Nanobody design against a clostridial eL8/eL30/eS12/Gadd45 domain protein

The target is a ribosomal protein eL8/eL30/eS12/Gadd45 domain-containing protein from Clostridia, possibly just one domain of it.

Target sequence: MIDSIVGNKLIGIKQCTKSIKNGKGTVLYVAKDAEINLTKSLIDLGIEKNVKIIYINTMKELGKMCSIDVKASAVLVLE

Starting nanobody sequence: EVQLVESGGGLVQAGGSLRLSCVASGISSSRDLEAWYRQPPGNERDWVATIYKSRIDYADSVKGRFTVSRDNAKNTLYLQMNSLEPEDTATYYCWDFYSKIWGQGTLVTVSS

The predicted pose of the binder on its target:
Amino acid sequence: MIDSIVGNKLIGIKQCTKSIKNGKGTVLYVAKDAEINLTKSLIDLGIEKNVKIIYINTMKELGKMCSIDVKASAVLVLE
Amino acid sequence: EVQLVESGGGLVQAGGSLRLSCVASGISSSRDLEAWYRQPPGNERDWVATIYKSRIDYADSVKGRFTVSRDNAKNTLYLQMNSLEPEDTATYYCWDFYSKIWGQGTLVTVSS
Repeated sequence: MIDSIVGNKLIGIKQCTKSIKNGKGTVLYVAKDAEINLTKSLIDLGIEKNVKIIYINTMKELGKMCSIDVKASAVLVLE
Repeated sequence: EVQLVESGGGLVQAGGSLRLSCVASGISSSRDLEAWYRQPPGNERDWVATIYKSRIDYADSVKGRFTVSRDNAKNTLYLQMNSLEPEDTATYYCWDFYSKIWGQGTLVTVSS
């Protein structure tokens, strides 16, 4: 079980997508219960750029891992 | 009516191997993004591995020991588990990201 995400990170599908397009990011976290139509393009991009992808059970859990009070669909660790 | 059915669980000694199966029925949408999760006794469900098209991602705790494969002709997703440890004891579930359903789970118990 992953208790928290350490280091610099971006939260949100739009920010993660932009950063991966620019060749940034080492690990992409995606919530299992996020709307697949919103996350599929990000997942495709992560695969294309050879970014490690970890799938978290819920958006609520992913938000808690980032120590925020809101849900998160995707989080990118920058390094 | 979409159904996922896991099977292949059981009791095995540490160092042993098991192969789990997840058979799908009634799914009319794409099945190219699916995952294995596990729920250890008294704990929350943890991600084990995900397959998307030809790419497979594993949790660090199982990488090198577990292998995911798919037989599209049989509508079956497999999880080959080698070098099992007591910490692998859990109910194992498959998940389909498009239909957003769970299977019923299959219990794996690894004794020391």

The site spans a helical stretch from target Ile36 to Ile47, a strand from Lys52 to Ile56, and nearby residues including Lys32 and Glu61. Numbering is sequential along each chain and follows no antibody scheme. All structures here are predictions, and the outcomes are computed from their interfaces rather than measured.

Mutations are always in the binder. Each mutant is made from, and compared with, the incumbent, the best design so far. The first incumbent is the starting nanobody, which has no reliable docking position.

1. What does K100R do in CDR3? Result: It is computed to be unfavorable. Arginine keeps the positive charge of lysine, but neither design docks reliably, so contacts cannot explain the difference.

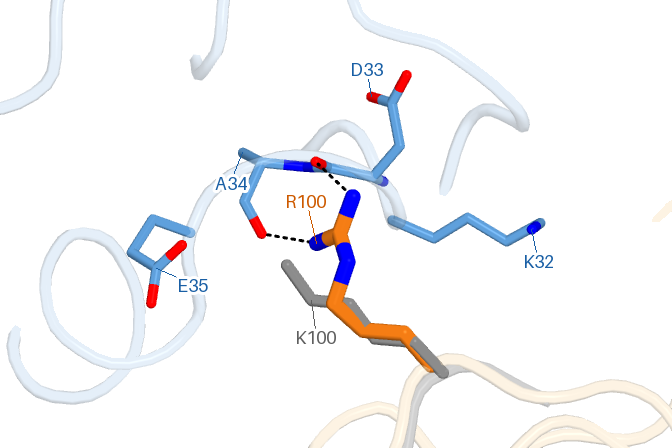
K100R near target Lys32, Asp33, Ala34 and Glu35, with the old side chain gray, the new one orange and target residues blue. Dashes in these pictures mark polar contacts in a single prediction; the text follows the consensus of the predictions, so the two can differ.

2. And K100L, at the same position? Result: This is also expected to hurt. The hydrophobic replacement leaves the pose just as uncertain, and binder Lys100 stays.

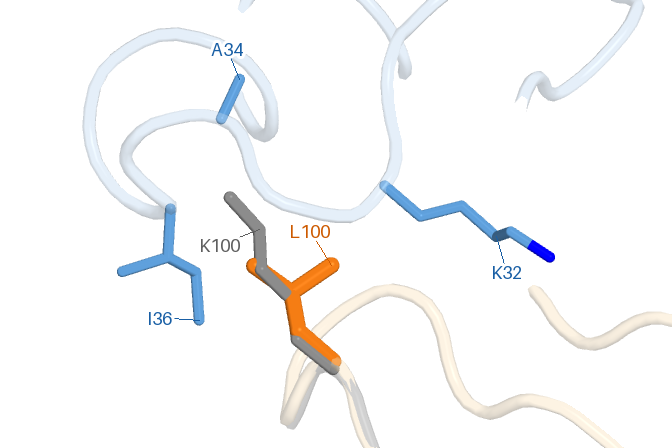
K100L near target Lys32, Ala34 and Ile36, with the old binder overlaid on the new pose.

3. How does D57E fare in CDR2? Result: The mutation is computed to be unfavorable. It lengthens the acidic side chain by one carbon, but there is no dependable interface from which to infer a cause.

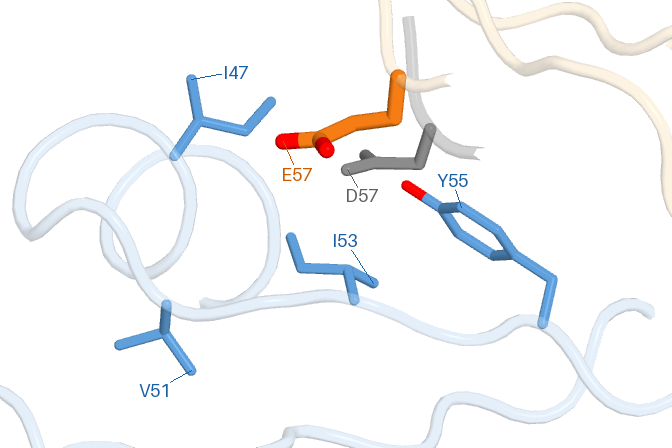
D57E near target Ile47, Val51, Ile53 and Tyr55.

4. What about T50I with Y52A in CDR2? Result: Together they are expected to hurt. Two hydroxyls and an aromatic ring are removed, and the placement remains unresolved. The starting design stays the incumbent.

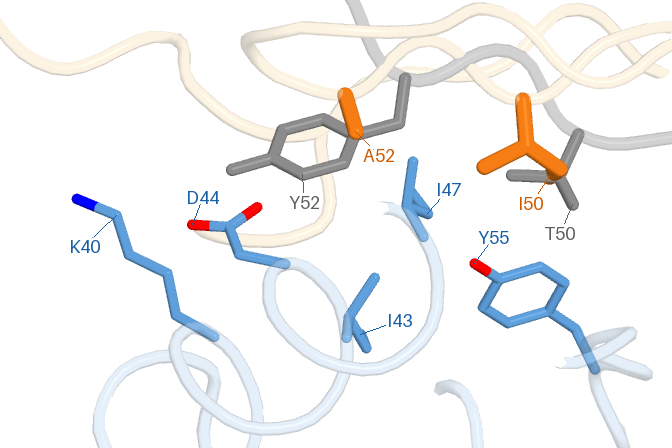
T50I and Y52A near target Lys40, Ile43, Asp44, Ile47 and Tyr55.

5. What follows from S54G in CDR2? Result: It is computed to be favorable and becomes the incumbent. A credible pose now appears, although binder Gly54 has no consistent contact with the target. Glycine tolerates backbone angles that serine finds costly, so it may let the loop present its neighbors better.

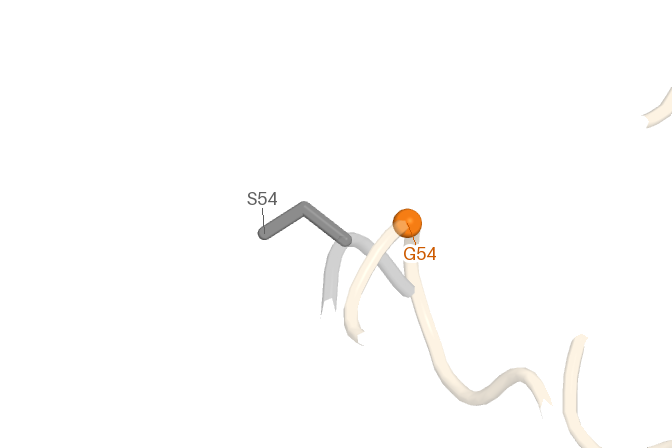
S54G, with no target residue near enough to draw.

6. How do R55P and D57Y fare in that loop? Result: The pair is computed to be strongly unfavorable. In the incumbent, binder Arg55 rests against target Ile47, while binder Asp57 only grazes target Ile53 and Tyr55. The mutant no longer docks reliably. Proline may constrain the loop or tyrosine may crowd the strand, but the effects cannot be separated.

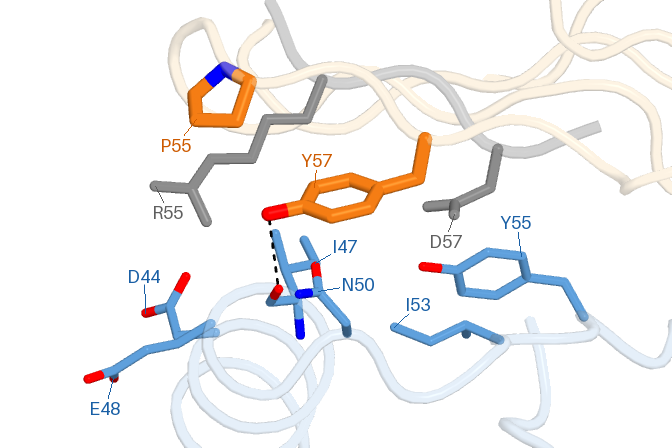
R55P and D57Y near target Asp44, Ile47, Ile53 and Tyr55.

7. What does L33M do in CDR1? Result: It is expected to help and is carried forward. Binder Leu33 lies against target Ile36, and Met33 keeps that contact while also reaching target Tyr55. The longer, unbranched side chain probably fits this hydrophobic patch better.

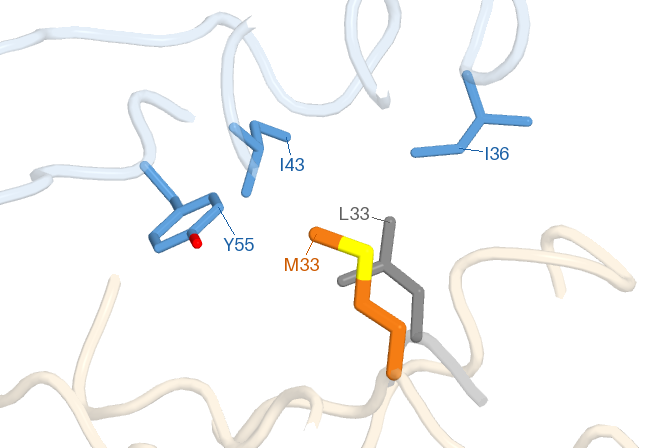
L33M near target Ile36, Ile43 and Tyr55.

8. What happens with F97L in CDR3? Result: The mutation is expected to hurt badly. Binder Phe97 sits against target Lys32 and Tyr55, and with leucine the pose becomes uncertain. Hydrophobicity alone seems insufficient here, and the broad, flat ring may be what fits.

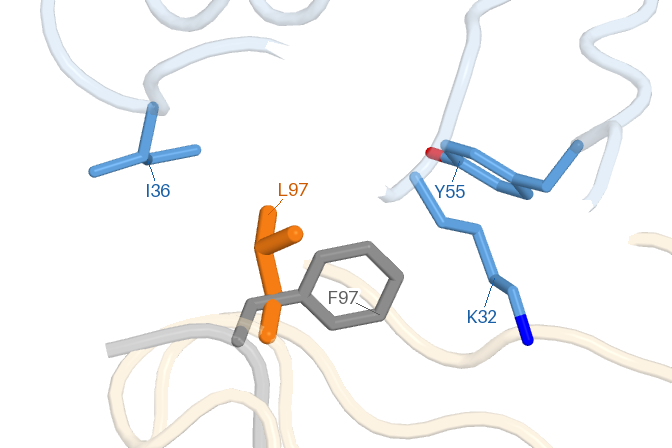
F97L near target Lys32, Ile36 and Tyr55.

9. What about Y52L with K53V in CDR2? Result: This mutant is computed to be very unfavorable. Binder Tyr52 lies along target Lys40, Ile43, Asp44 and Ile47 and hydrogen-bonds to Asp44, which also forms a salt bridge with binder Lys53. Leucine and valine can supply neither polar interaction, which may explain why reliable docking disappears.

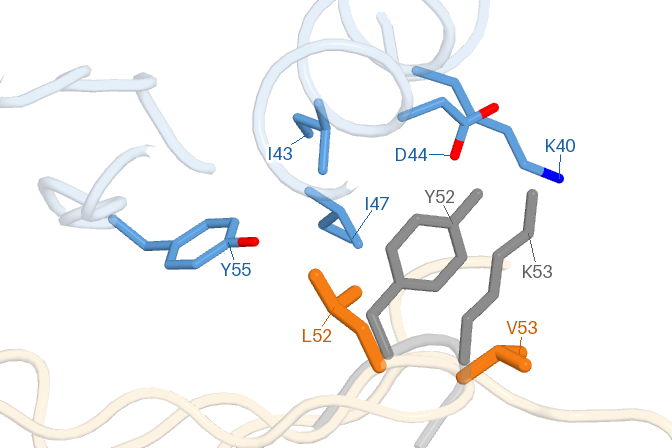
Y52L and K53V overlaid on the earlier pose, near target Lys40, Ile43, Asp44 and Ile47.

10. And Y52R with K53R? Result: The combination is computed to be unfavorable. The pose survives, with both arginines forming salt bridges to target Asp44, but binder Arg52 keeps only Ile47 of the tyrosine's packing partners. Binder Tyr37 also loses its hydrogen bond to the target Tyr55 backbone and its contact with Asn57. A new backbone hydrogen bond between binder Arg45 and target Asn57, and relief of the like-charge pairing of binder Glu44 with target Glu61, apparently do not compensate.

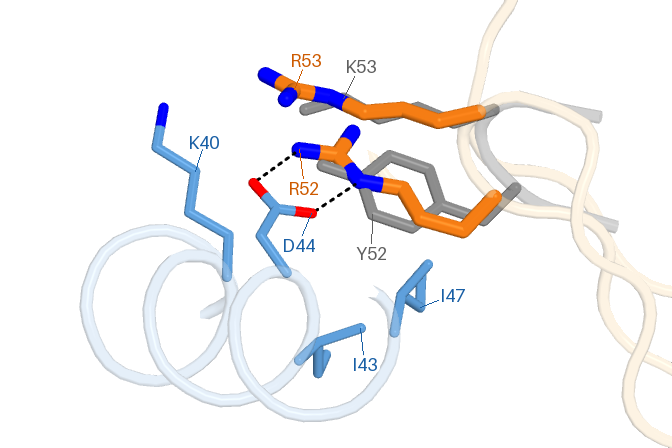
Y52R and K53R near target Lys40, Ile43, Asp44 and Ile47.

11. How do Y98D and S99D fare in CDR3? Result: They are expected to help, and both enter the incumbent. A hydrogen bond from binder Tyr98 to target Lys40 becomes a salt bridge from Asp98, while position 99 makes no lasting contact before or after. Target Lys40 also gains a salt bridge with binder Asp32 and packing from Met33, though binder Lys100 loses its salt bridge to target Glu35. Better charge pairing around Lys40 is a plausible cause, but neither mutation is tested alone.

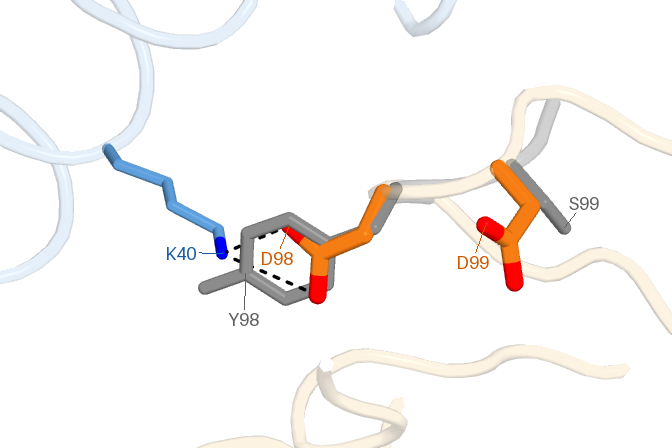
Y98D and S99D near target Lys40.

12. What comes of Y52H in CDR2 with F97L in CDR3? Result: The pair is expected to hurt greatly. Binder Tyr52 had packed along the target helix and hydrogen-bonded to Asp44, and Phe97 had touched target Lys32, Ile36 and Tyr55. No dependable pose remains. Since F97L alone had that effect earlier, little can be inferred about histidine.

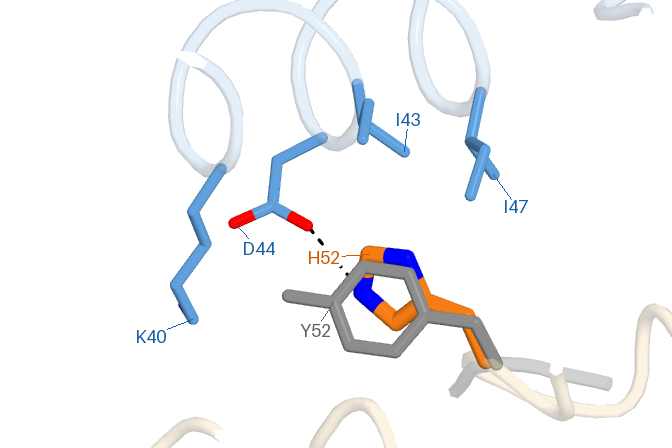
Y52H near target Lys40, Ile43, Asp44 and Ile47.

13. What does F97M do on its own? Result: It is computed to be strongly unfavorable. Methionine, like leucine, leaves the docking uncertain. This supports the inference that target Lys32, Ile36 and Tyr55 suit an aromatic ring better than a nonaromatic hydrophobic chain.

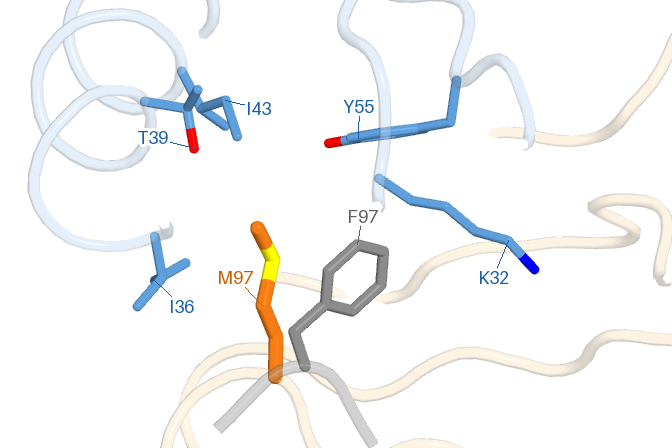
F97M near target Lys32, Ile36, Thr39, Ile43 and Tyr55.

14. How about Y52V with R55Y in CDR2? Result: These mutations are expected to hurt considerably. In the incumbent, binder Arg55 lies against target Ile47 and Ile53 and hydrogen-bonds to the Val51 backbone. Tyrosine may not reproduce that geometry, and valine lacks the reach and hydroxyl of binder Tyr52. Either could account for the unsettled pose.

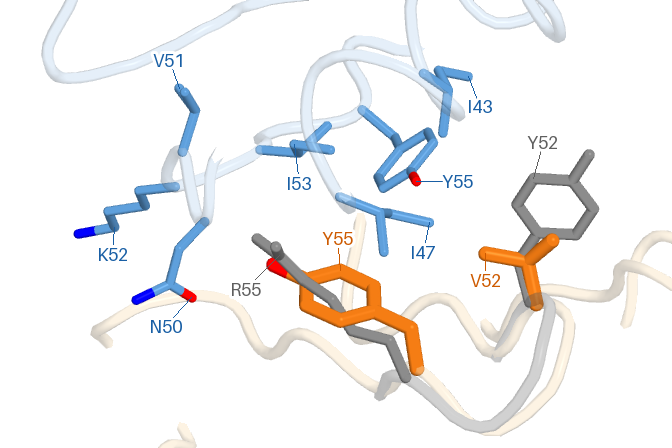
Y52V and R55Y overlaid on the earlier pose, near target Ile43, Ile47, Val51 and Ile53.

15. What happens with T50R and R55Q in CDR2? Result: The change is computed to be very unfavorable, and the model no longer places the binder reliably. Binder Thr50 fits against target Tyr55, where arginine may be too large. Glutamine, shorter than Arg55, may fail to span target Ile47, Ile53 and the Val51 backbone.

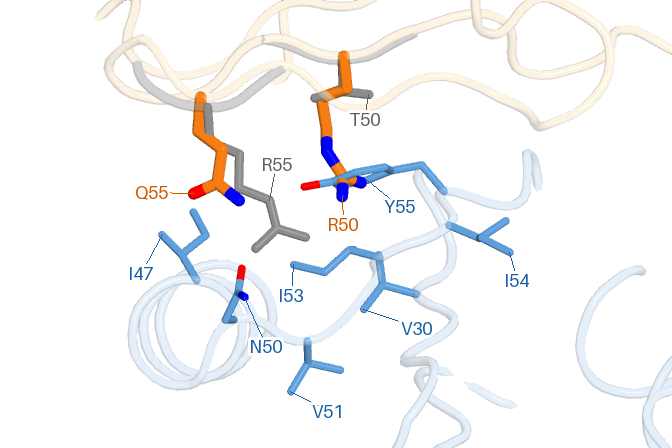
T50R and R55Q overlaid on the earlier pose, near target Ile47, Val51, Ile53 and Tyr55.

16. What do S29L and E34R do in CDR1? Result: This pair is computed to be favorable and is carried forward. Neither position touches the target consistently, before or after. The only new feature brings binder Asp46 near the like-charged target Glu61, so contacts do not explain the gain.

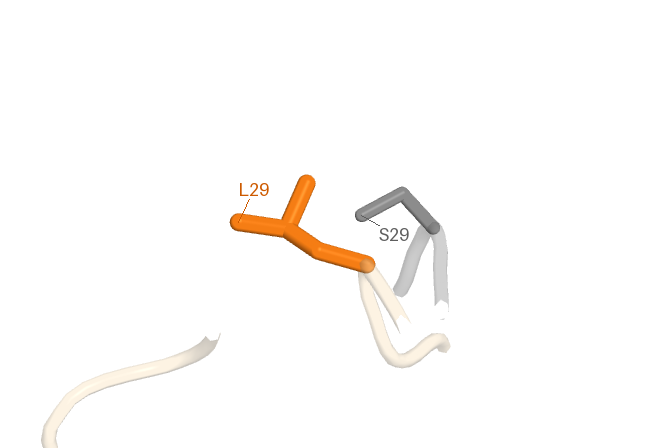
S29L, with no target residue near enough to draw.

17. What about K53Y in CDR2 with D98E in CDR3? Result: The mutant is expected to hurt severely. Both original residues form salt bridges, binder Lys53 with target Asp44 and binder Asp98 with target Lys40. Tyrosine removes one charge and glutamate lengthens the reach of the other, and either may contribute to the loss of reliable docking.

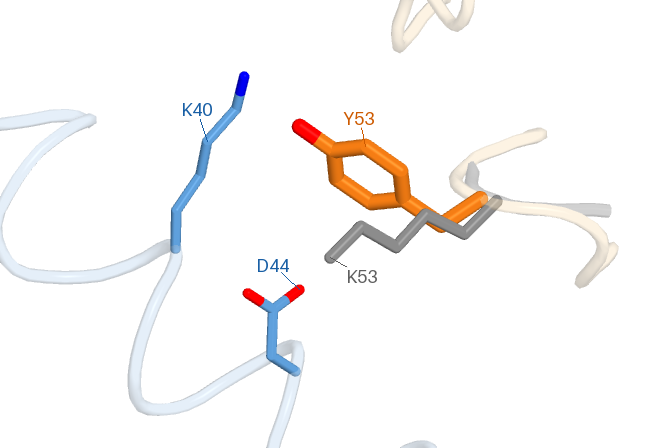
K53Y overlaid on the earlier pose, near target Lys40 and Asp44.

18. How do Y52D and R55K fare in CDR2? Result: They are computed to be strongly unfavorable, leaving no dependable pose. Aspartate removes the ring that covers the target helix and may repel target Asp44. Lysine keeps the charge of binder Arg55 but lacks its guanidinium group, which may matter for the hydrogen bond to the target Val51 backbone.

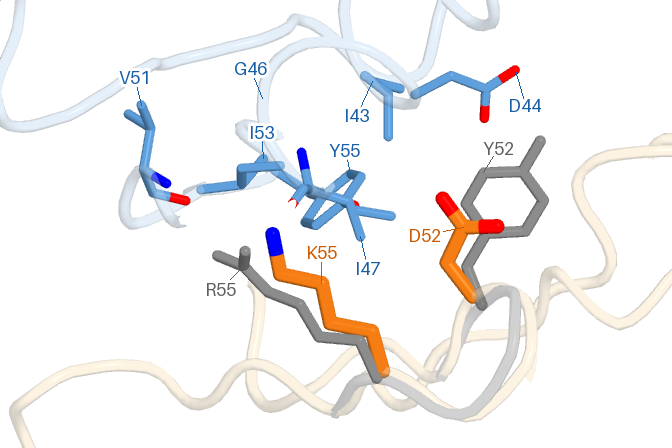
Y52D and R55K overlaid on the earlier pose, near target Asp44, Ile47, Val51 and Ile53.

19. What follows from F97L with D98L in CDR3? Result: The pair is expected to hurt badly. It removes the ring that meets target Lys32, Ile36 and Tyr55 and the charge that pairs with target Lys40, and docking becomes uncertain. F97L could suffice, so the cost of D98L is unknown.

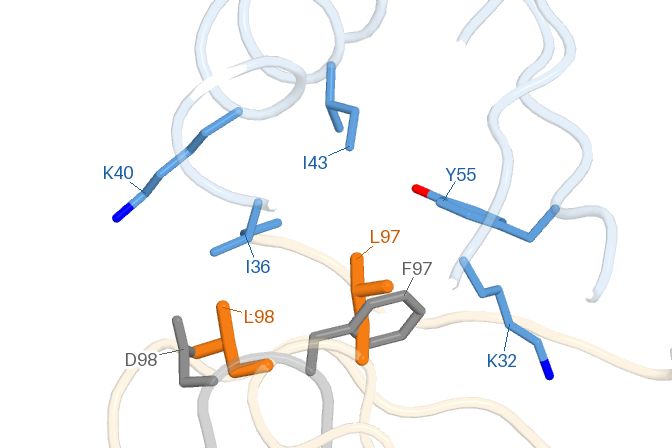
F97L and D98L near target Lys32, Ile36, Lys40, Ile43 and Tyr55.

The best design overall is mutant 16, which carries S29L, L33M, E34R, S54G, Y98D and S99D. It is computed to be far more favorable than the start, with a confidently predicted interface.

Final nanobody sequence: EVQLVESGGGLVQAGGSLRLSCVASGISLSRDMRAWYRQPPGNERDWVATIYKGRIDYADSVKGRFTVSRDNAKNTLYLQMNSLEPEDTATYYCWDFDDKIWGQGTLVTVSS

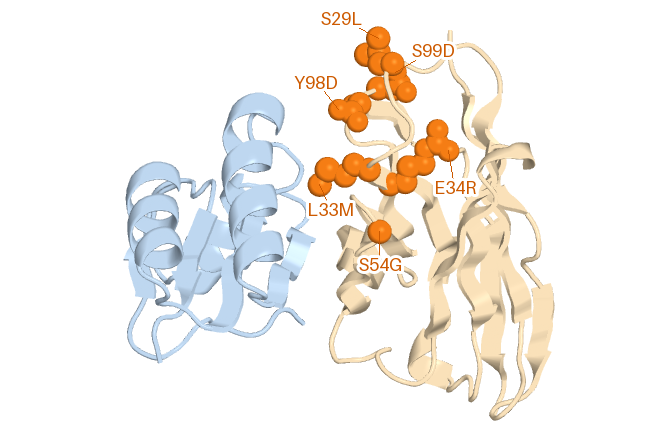
The final complex, with the target pale blue, the binder pale orange and side chains that differ from the start as orange spheres.

The predictions favor a binder that covers the hydrophobic surface around target Ile36 and Tyr55, using phenylalanine at binder position 97 and methionine at 33. Binder Trp47 and the small Thr50 also meet Tyr55, and Tyr37 hydrogen-bonds to its backbone. Binder Tyr37, Trp95, Phe97 and Trp102 surround target Lys32 with aromatic rings.

Along the helix, the models favor binder Tyr52 for combined packing and hydrogen bonding, with the long Arg55 reaching toward the strand and glycine at 54 between them. Complementary charges complete the interface: binder Asp32 and Asp98 pair with target Lys40, binder Lys53 with target Asp44, and binder Asp60 with target Lys52.

The clearest thing to avoid is leucine or methionine in place of binder Phe97. Replacing Tyr52, Lys53 or Arg55 is also predicted to hurt in every mutant tried, even with charge conserved, although each was changed only alongside another residue.